Mutations in a nanobody designed against a DUF2158 protein

The target is a DUF2158 domain-containing protein from Burkholderiales, of which the sequence shown may be a single domain. The site comprises a helix, the neighboring strands and nearby loop residues.

Target sequence: MSQSARITGPVVYREGDGPNITIPEGPIEFQESEFDVTLSWSEGDTRGVTAIPLSDFHRYLAARAIQVEGQPS

Starting nanobody (VHH, 122 residues): QVQLQESGGGLVQAGGSLRLSCAVSGSTSIPLGVGWYRQAPGKQREFVASIDSDGFTDYRDSVKGRFTISRDNAKNTVYLQMNSLKPEDTAVYYCNALWLSPSSSVLVNSYWGQGTQVTVSS

Modelled complex:
Amino acid sequence: MSQSARITGPVVYREGDGPNITIPEGPIEFQESEFDVTLSWSEGDTRGVTAIPLSDFHRYLAARAIQVEGQPS
Amino acid sequence: QVQLQESGGGLVQAGGSLRLSCAVSGSTSIPLGVGWYRQAPGKQREFVASIDSDGFTDYRDSVKGRFTISRDNAKNTVYLQMNSLKPEDTAVYYCNALWLSPSSSVLVNSYWGQGTQVTVSS
């Protein structure tokens, strides 16, 4: 089941051996698995998708680079 | 009840240094992350620096090389060393701490301090 969040700071991923690519600020959807979080977002007419380790997701939460929707302060 | 107490603010001339502290009470666990934010009059609150439970740090571009965030786990306290201060660093500085919510690997609880004033004169 996917959940909503926002990118509010620098979040990066790699495609293969390529350079780090920054996910655009704005809304994303995510789906948690046991060890990973799959992120998806809109880029114009296409969608981006990547999986990052749960530990990386936690790091982005701690940095406030990802903020889960509906979370109070 | 978790509480965050900032201290170390004050008035300093441009080029000077200050060290801010954020003491965390009401919890025995290390937060997932602690960050410093600042807000100048008439401006939106902005991110300054963060440190996570593993010790990884992040900084706003305009403070890189001048500010250093650090943590003392024995005191449950996070520090912001601010060197080479500029008038544009003038703001109220807030600390914010995040913990994972019980029974969740993706939801957090967020707590804010009351802020400490930093004023940098020319």

All structures and changes in binding described here are computed, not measured. Numbering is sequential along each chain and follows no antibody scheme. Mutations are always in the binder, and each candidate is built from and compared with the current lead, initially the starting design.

The first candidate, V106H, replaces a CDR3 valine that rests against target Phe30, Glu32 and Phe57. The predicted effect on binding is strongly unfavorable. No reliable complex emerges, perhaps because a larger, polar ring suits this partly aromatic patch poorly.

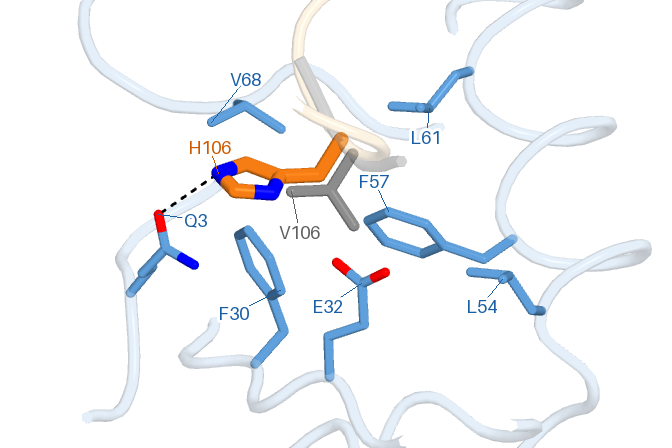
V106H beside target Phe30, Glu32 and Phe57, with the old side chain gray, the new one orange and target residues blue. Only one of the repeated predictions is pictured each time, with dashes for its possible hydrogen bonds; some don't hold up in repeat predictions, and the text doesn't count them.

L32H/N96Q alters a CDR1 leucine lying against target His58 and a CDR3 asparagine hydrogen-bonded to target Arg64. In the prediction, the pair seems to hurt binding badly. The nanobody's placement becomes uncertain; lost hydrophobic contact or an overlong amide could be responsible.

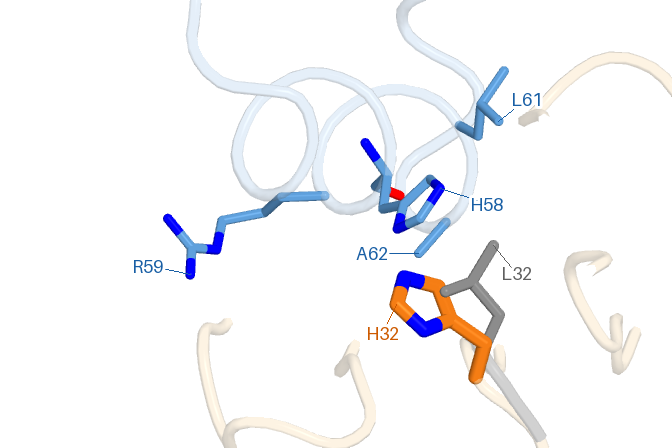
L32H, overlaid on the earlier pose, near target His58 and Leu61.

S105N changes a CDR3 serine that hydrogen-bonds to target Glu32 and has a backbone hydrogen bond with target His58. The model gives greatly impaired binding. With no dependable pose, the contacts do not explain so large a response to a modest change.

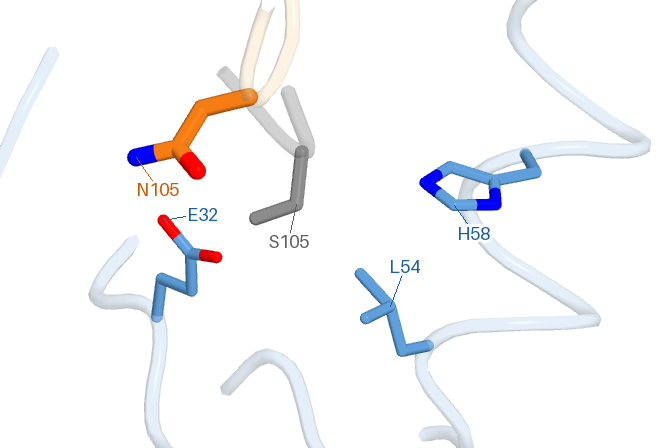
S105N, overlaid on the earlier pose, near target Glu32, Leu54 and His58.

S105L/V106Q replaces both that serine and the adjacent valine, which touches target Phe30, Glu32 and Phe57. The computed effect is very unfavorable, and the binding mode is unresolved. Leucine cannot form a side-chain hydrogen bond, and glutamine brings polarity to the phenylalanines, so both may be mismatched.

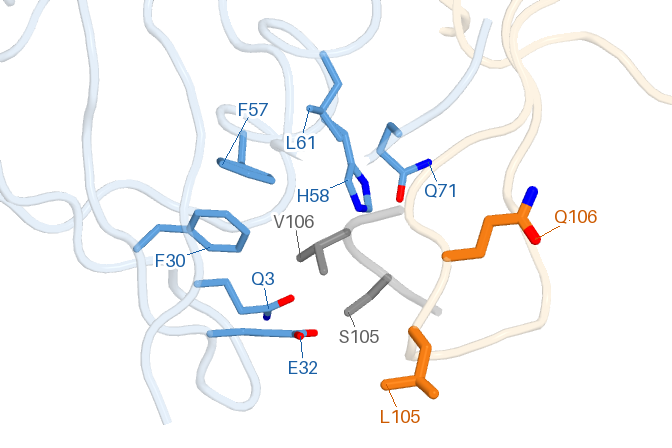
S105L/V106Q, overlaid on the earlier pose, near target Phe30, Glu32 and Phe57.

G33S/F56G/D58N/V106T spans all three CDRs. Binder Gly33 grazes target Ala62, Phe56 lies against target Arg59, Asp58 has no stable contact, and Val106 meets the target's phenylalanines. These mutations seem to hurt predicted binding severely, leaving no credible complex. Losing the ring beside the arginine or adding a hydroxyl at position 106 could each contribute.

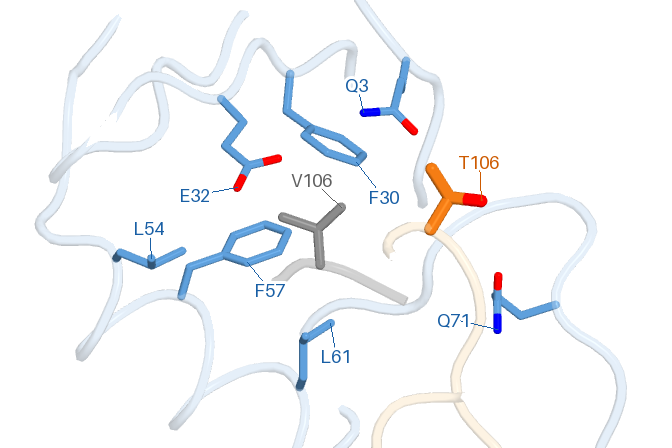
V106T, overlaid on the earlier pose, near target Phe30 and Phe57.

F56I/S105G/L107F/V108Y changes the binder's partners for target Arg59 and Glu32, together with CDR3 Leu107, which touches target Val68 and Gln71, and Val108, which has a backbone hydrogen bond with that glutamine. Modelled binding is much impaired, with no trustworthy pose. Glycine may loosen CDR3, but its effect cannot be separated from the others.

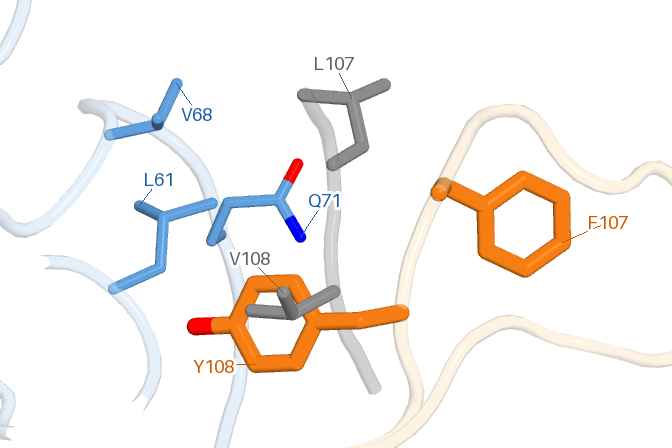
L107F/V108Y, overlaid on the earlier pose, near target Leu61, Val68 and Gln71.

D52W/L100A/V106H/L107Y replaces a CDR2 aspartate salt-bridged to target Arg59, a CDR3 leucine on target His58, and the residues against target Phe57 and Val68. The expected effect on binding is highly unfavorable, and no clear interface forms. V106H was damaging alone, so little can be inferred about its companions.

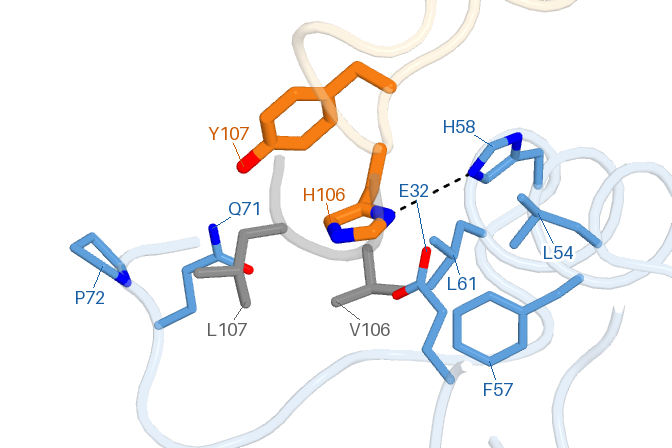
V106H/L107Y near target Glu32, Phe57, Gln71 and Pro72.

S101V/S105N changes two CDR3 serines, the first without a lasting contact and the second bonded to target Glu32 and His58. The pair seems to help predicted binding and becomes the current lead. Binder Asn105 keeps the backbone bond with target His58 and trades the Glu32 bond for contact with target Leu54. Val101 still has no steady partner, yet it reverses the result of S105N alone. The contacts do not explain this, although a branched residue might restrain the loop.

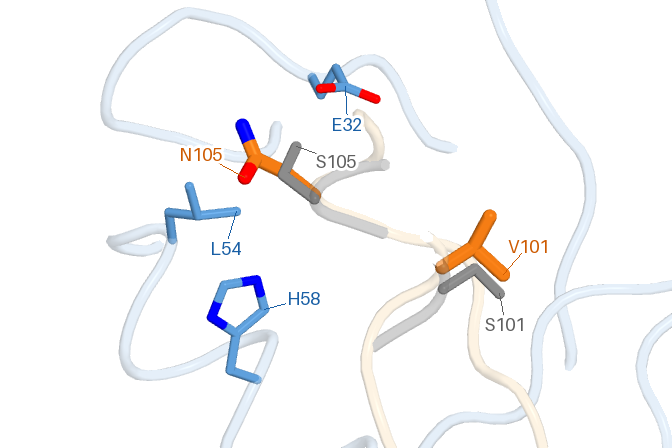
S101V/S105N with target Glu32, Leu54 and His58.

D52E lengthens the CDR2 acid paired with target Arg59. The model indicates impaired binding, and the current lead stands. Glu52 keeps the salt bridge and leans on target Arg59 and Ala62, while binder Leu98 reaches that alanine and Asn105 bonds to target Glu32. These gains leave the decline unexplained, showing that added contacts need not improve a design.

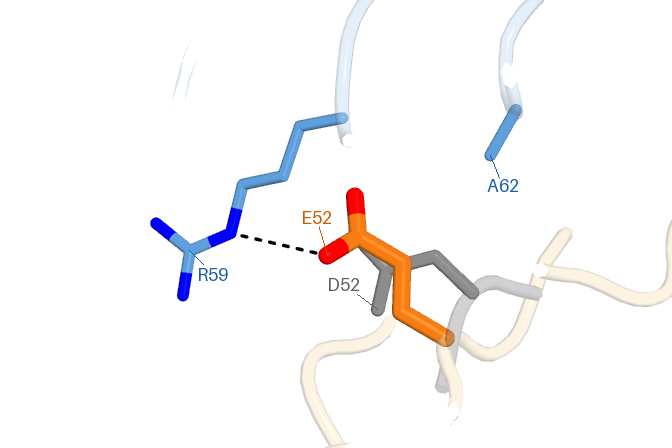
D52E beside target Arg59 and Ala62.

V108S replaces the CDR3 valine that shares a backbone hydrogen bond with target Gln71. Its predicted effect is sharply unfavorable, with no settled pose. Serine could in principle make the same bond, so valine may matter by holding the backbone in a suitable shape.

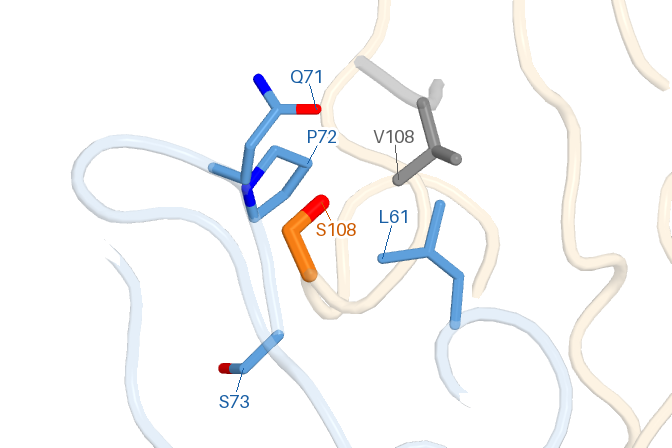
V108S, overlaid on the earlier pose, near target Gln71 and Pro72.

D54K/L100Y alters a CDR2 aspartate that now only brushes target Arg59, and the leucine against target His58. Computed binding seems to suffer greatly, and the complex is poorly defined. Lysine may be repelled by the arginine, or tyrosine may crowd the helix.

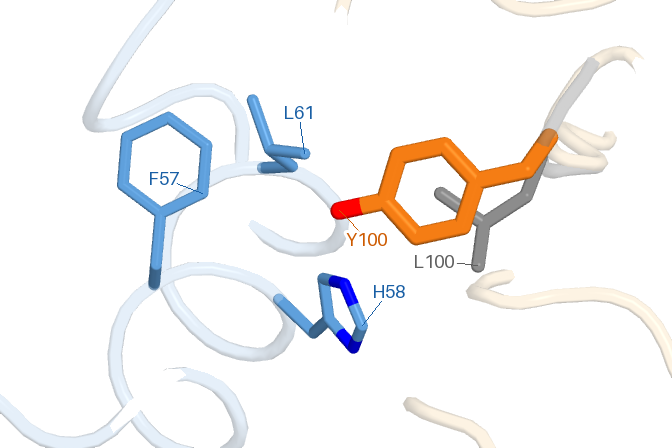
L100Y, overlaid on the earlier pose, near target Phe57, His58 and Leu61.

S50W/N96Y/L98E/N105H changes a CDR2 serine that skims target Ala62 and Ala63, two CDR3 partners of target Arg64, and the asparagine at target Leu54 and His58. The model returns severely impaired binding and no reliable placement. The added bulk plausibly outweighs any attraction between glutamate and the arginine.

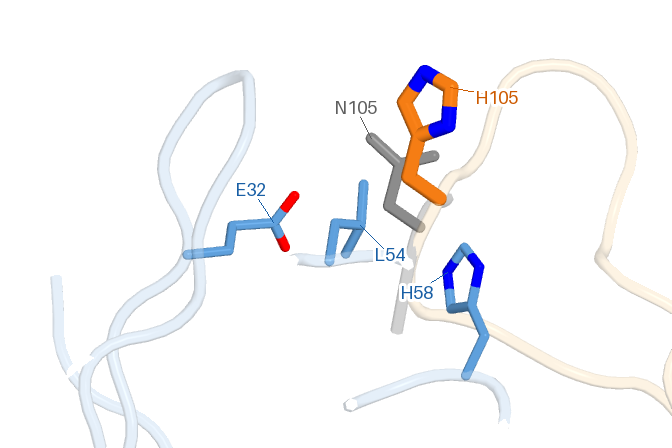
N105H, overlaid on the earlier pose, near target Glu32, Leu54 and His58.

D58F/L98M/S103G/L107Y replaces CDR2 Asp58 and CDR3 Ser103, neither in steady contact, and the leucines against target Arg64 and Gln71. The predicted effect is favorable, and all four mutations enter the current lead. Binder Phe58 reaches target Ala63, and Met98 spreads across target Leu61, Ala62 and Arg64. Tyr107 hydrogen-bonds to target Gln3 and covers target Val68, Gln71 and Pro72, while Gly103 remains unengaged. Broader packing probably helps, though no single mutation can be credited.

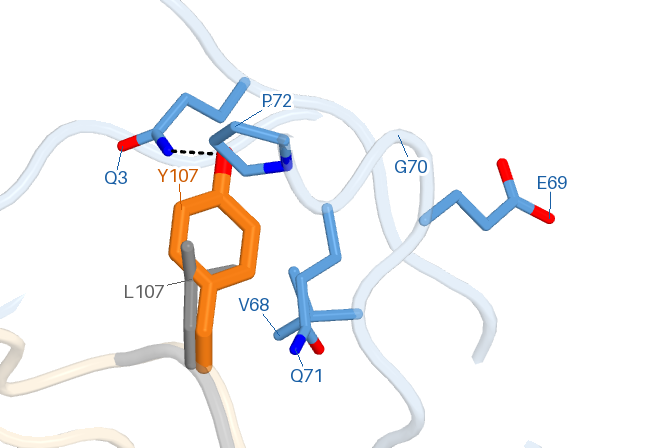
L107Y among target Gln3, Val68, Gln71 and Pro72.

L32Y/N96H places rings at the leucine now touching target His58 and Leu61 and at the asparagine bonded to target Arg64. The pair seems to hurt modelled binding heavily, and the pose is uncertain. As with L32H/N96Q, one or both positions may have little room for a different shape.

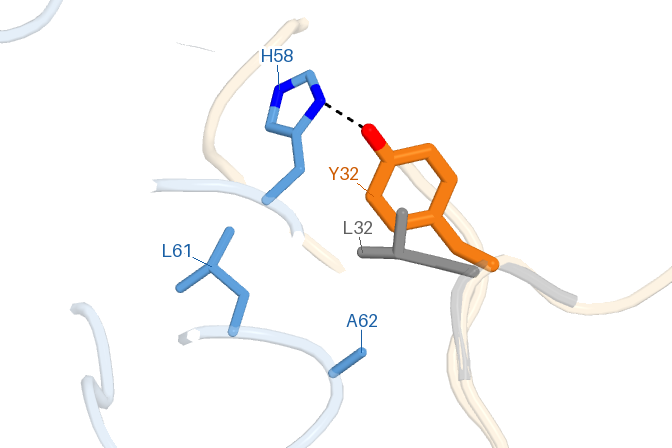
L32Y beside target His58, Leu61 and Ala62.

N105S/Y107P restores serine beside target Leu54 and His58 and replaces the tyrosine bonded to target Gln3. The model yields far weaker binding, without a convincing complex. Proline is the likelier cause, since it removes the aromatic ring and constrains the backbone, but it is not tested alone.

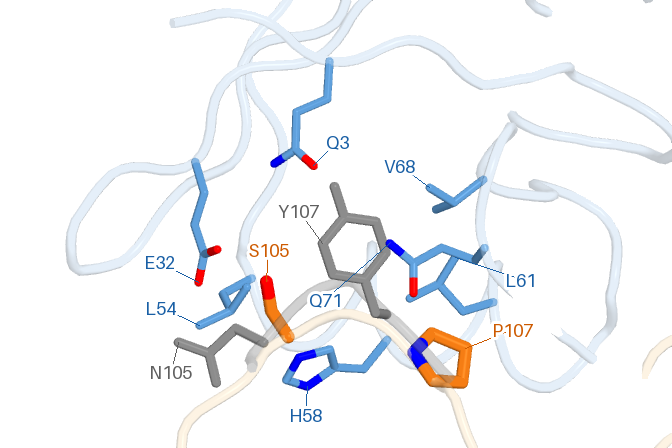
N105S/Y107P near target Gln3, Leu54, His58 and Val68.

D52Q/L100T neutralizes the acid paired with target Arg59 and shortens the leucine on target His58. The computed effect on binding is strongly unfavorable. Gln52 rests on target Ala62 without a salt bridge, and Thr100 scarcely reaches the histidine. Either change could account for the decline.

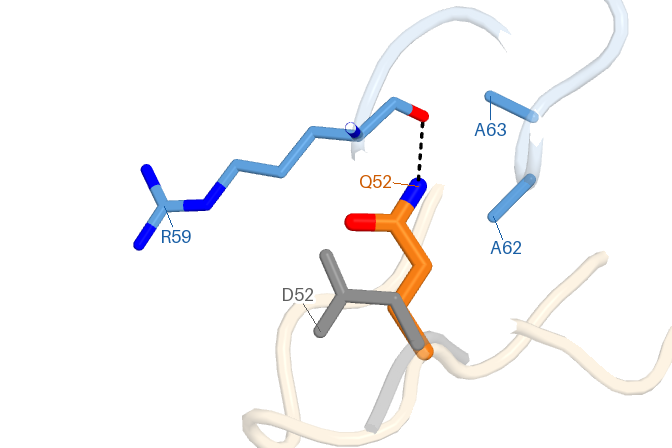
D52Q beside target Arg59, Ala62 and Ala63.

G33Q/F58P/N96V/N109I alters the glycine near target Ala62, the phenylalanine on target Ala63, and CDR3 asparagines bonded to target Arg64 and Gln71. The set seems very harmful to predicted binding, and no dependable pose results. Valine and isoleucine cannot replace the amides' hydrogen bonds, and proline may distort the end of CDR2.

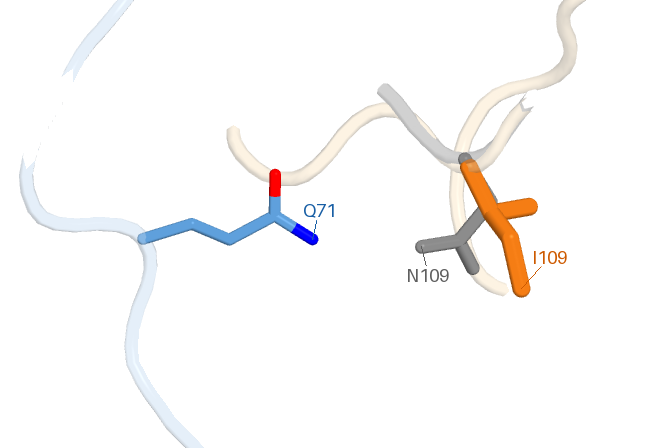
N109I, overlaid on the earlier pose, beside target Gln71.

D52G removes the side chain that forms a salt bridge with target Arg59. The model shows improved binding, and this candidate becomes the current lead. Gly52 only grazes target Ala62, but binder Phe47 and Ser50 now meet target Ala63, and Phe58 reaches target Tyr60. Val106 loses contact with target Glu32. Removing the side chain may let this face settle closer to the helix, consistent with the poorer results of candidates carrying glutamate, glutamine or tryptophan here.

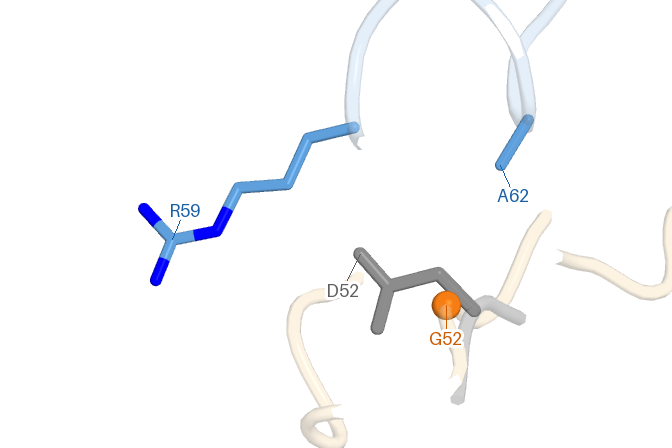
D52G beside target Arg59 and Ala62.

L32R/N96D/V106L/S110Q changes the leucine on target His58 and Leu61, the valine on target Phe30 and Phe57, and two CDR3 residues hydrogen-bonded to target Arg64. The predicted effect is very unfavorable, so the current lead is retained. Arg32 sits close to the like charge of target Arg59, and Asp96 hardly contacts target Arg64. Leu106 and Gln110 keep their partners. Despite some gains elsewhere, binder Phe47 loses target Ala63 and Asn109 loses its bond to target Gln71. Repulsion and lost hydrogen bonds are plausible causes.

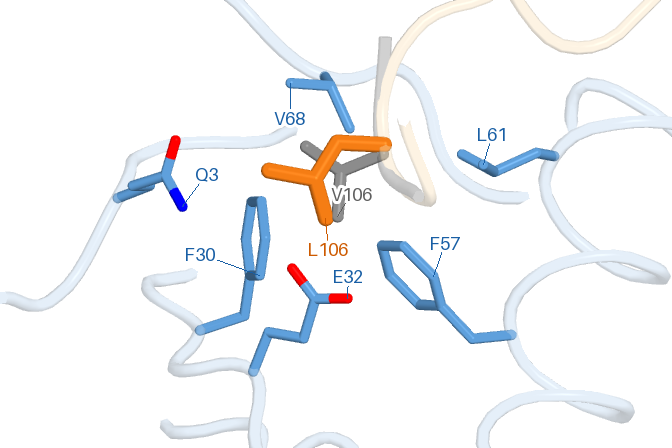
V106L beside target Phe30, Glu32 and Phe57.

The best design overall carries D52G/D58F/L98M/S101V/S103G/S105N/L107Y. It is predicted to bind far better than the starting nanobody, and its interface is modelled with confidence.

Final sequence: QVQLQESGGGLVQAGGSLRLSCAVSGSTSIPLGVGWYRQAPGKQREFVASIGSDGFTFYRDSVKGRFTISRDNAKNTVYLQMNSLKPEDTAVYYCNAMWLVPGSNVYVNSYWGQGTQVTVSS

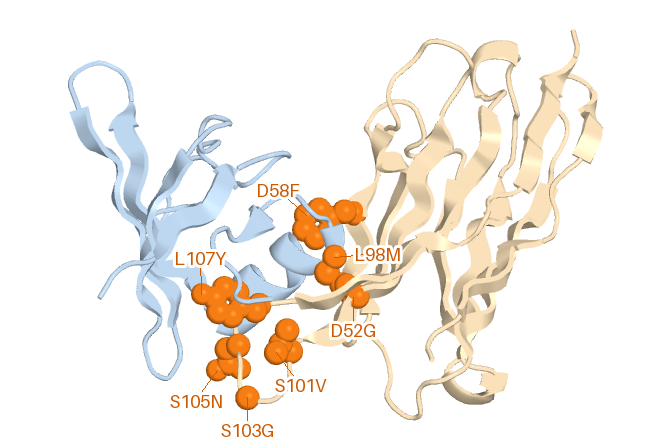
The final complex, with the target pale blue, the binder pale orange and side chains that differ from the start as orange spheres.

The predictions favor a binder that covers the target helix with hydrophobic side chains: Leu32 and Leu100 at target His58, Met98 across target Leu61 and Ala62, Phe56 at target Arg59, and Phe47 and Phe58 at target Ala63. Beside the helix, they favor a compact, nonpolar Val106 on target Phe30 and Phe57, and an aromatic Tyr107 able to hydrogen-bond to target Gln3. Polar partners complete the interface, with binder Asp54 at target Arg59, Tyr37, Asn96 and Ser110 at target Arg64, Asn105 at target Glu32 and His58, and Asn109 at target Gln71.

Shape also appears to matter, since the predictions prefer glycine to a salt-bridging acid at binder position 52, valine to serine at 108, and Asn105 in the company of Val101. They argue against polar residues at 106 and, less certainly because those mutations come in combinations, against positive charge near target Arg59, bulky rings at 32, 96 or 100, and proline at 58 or 107.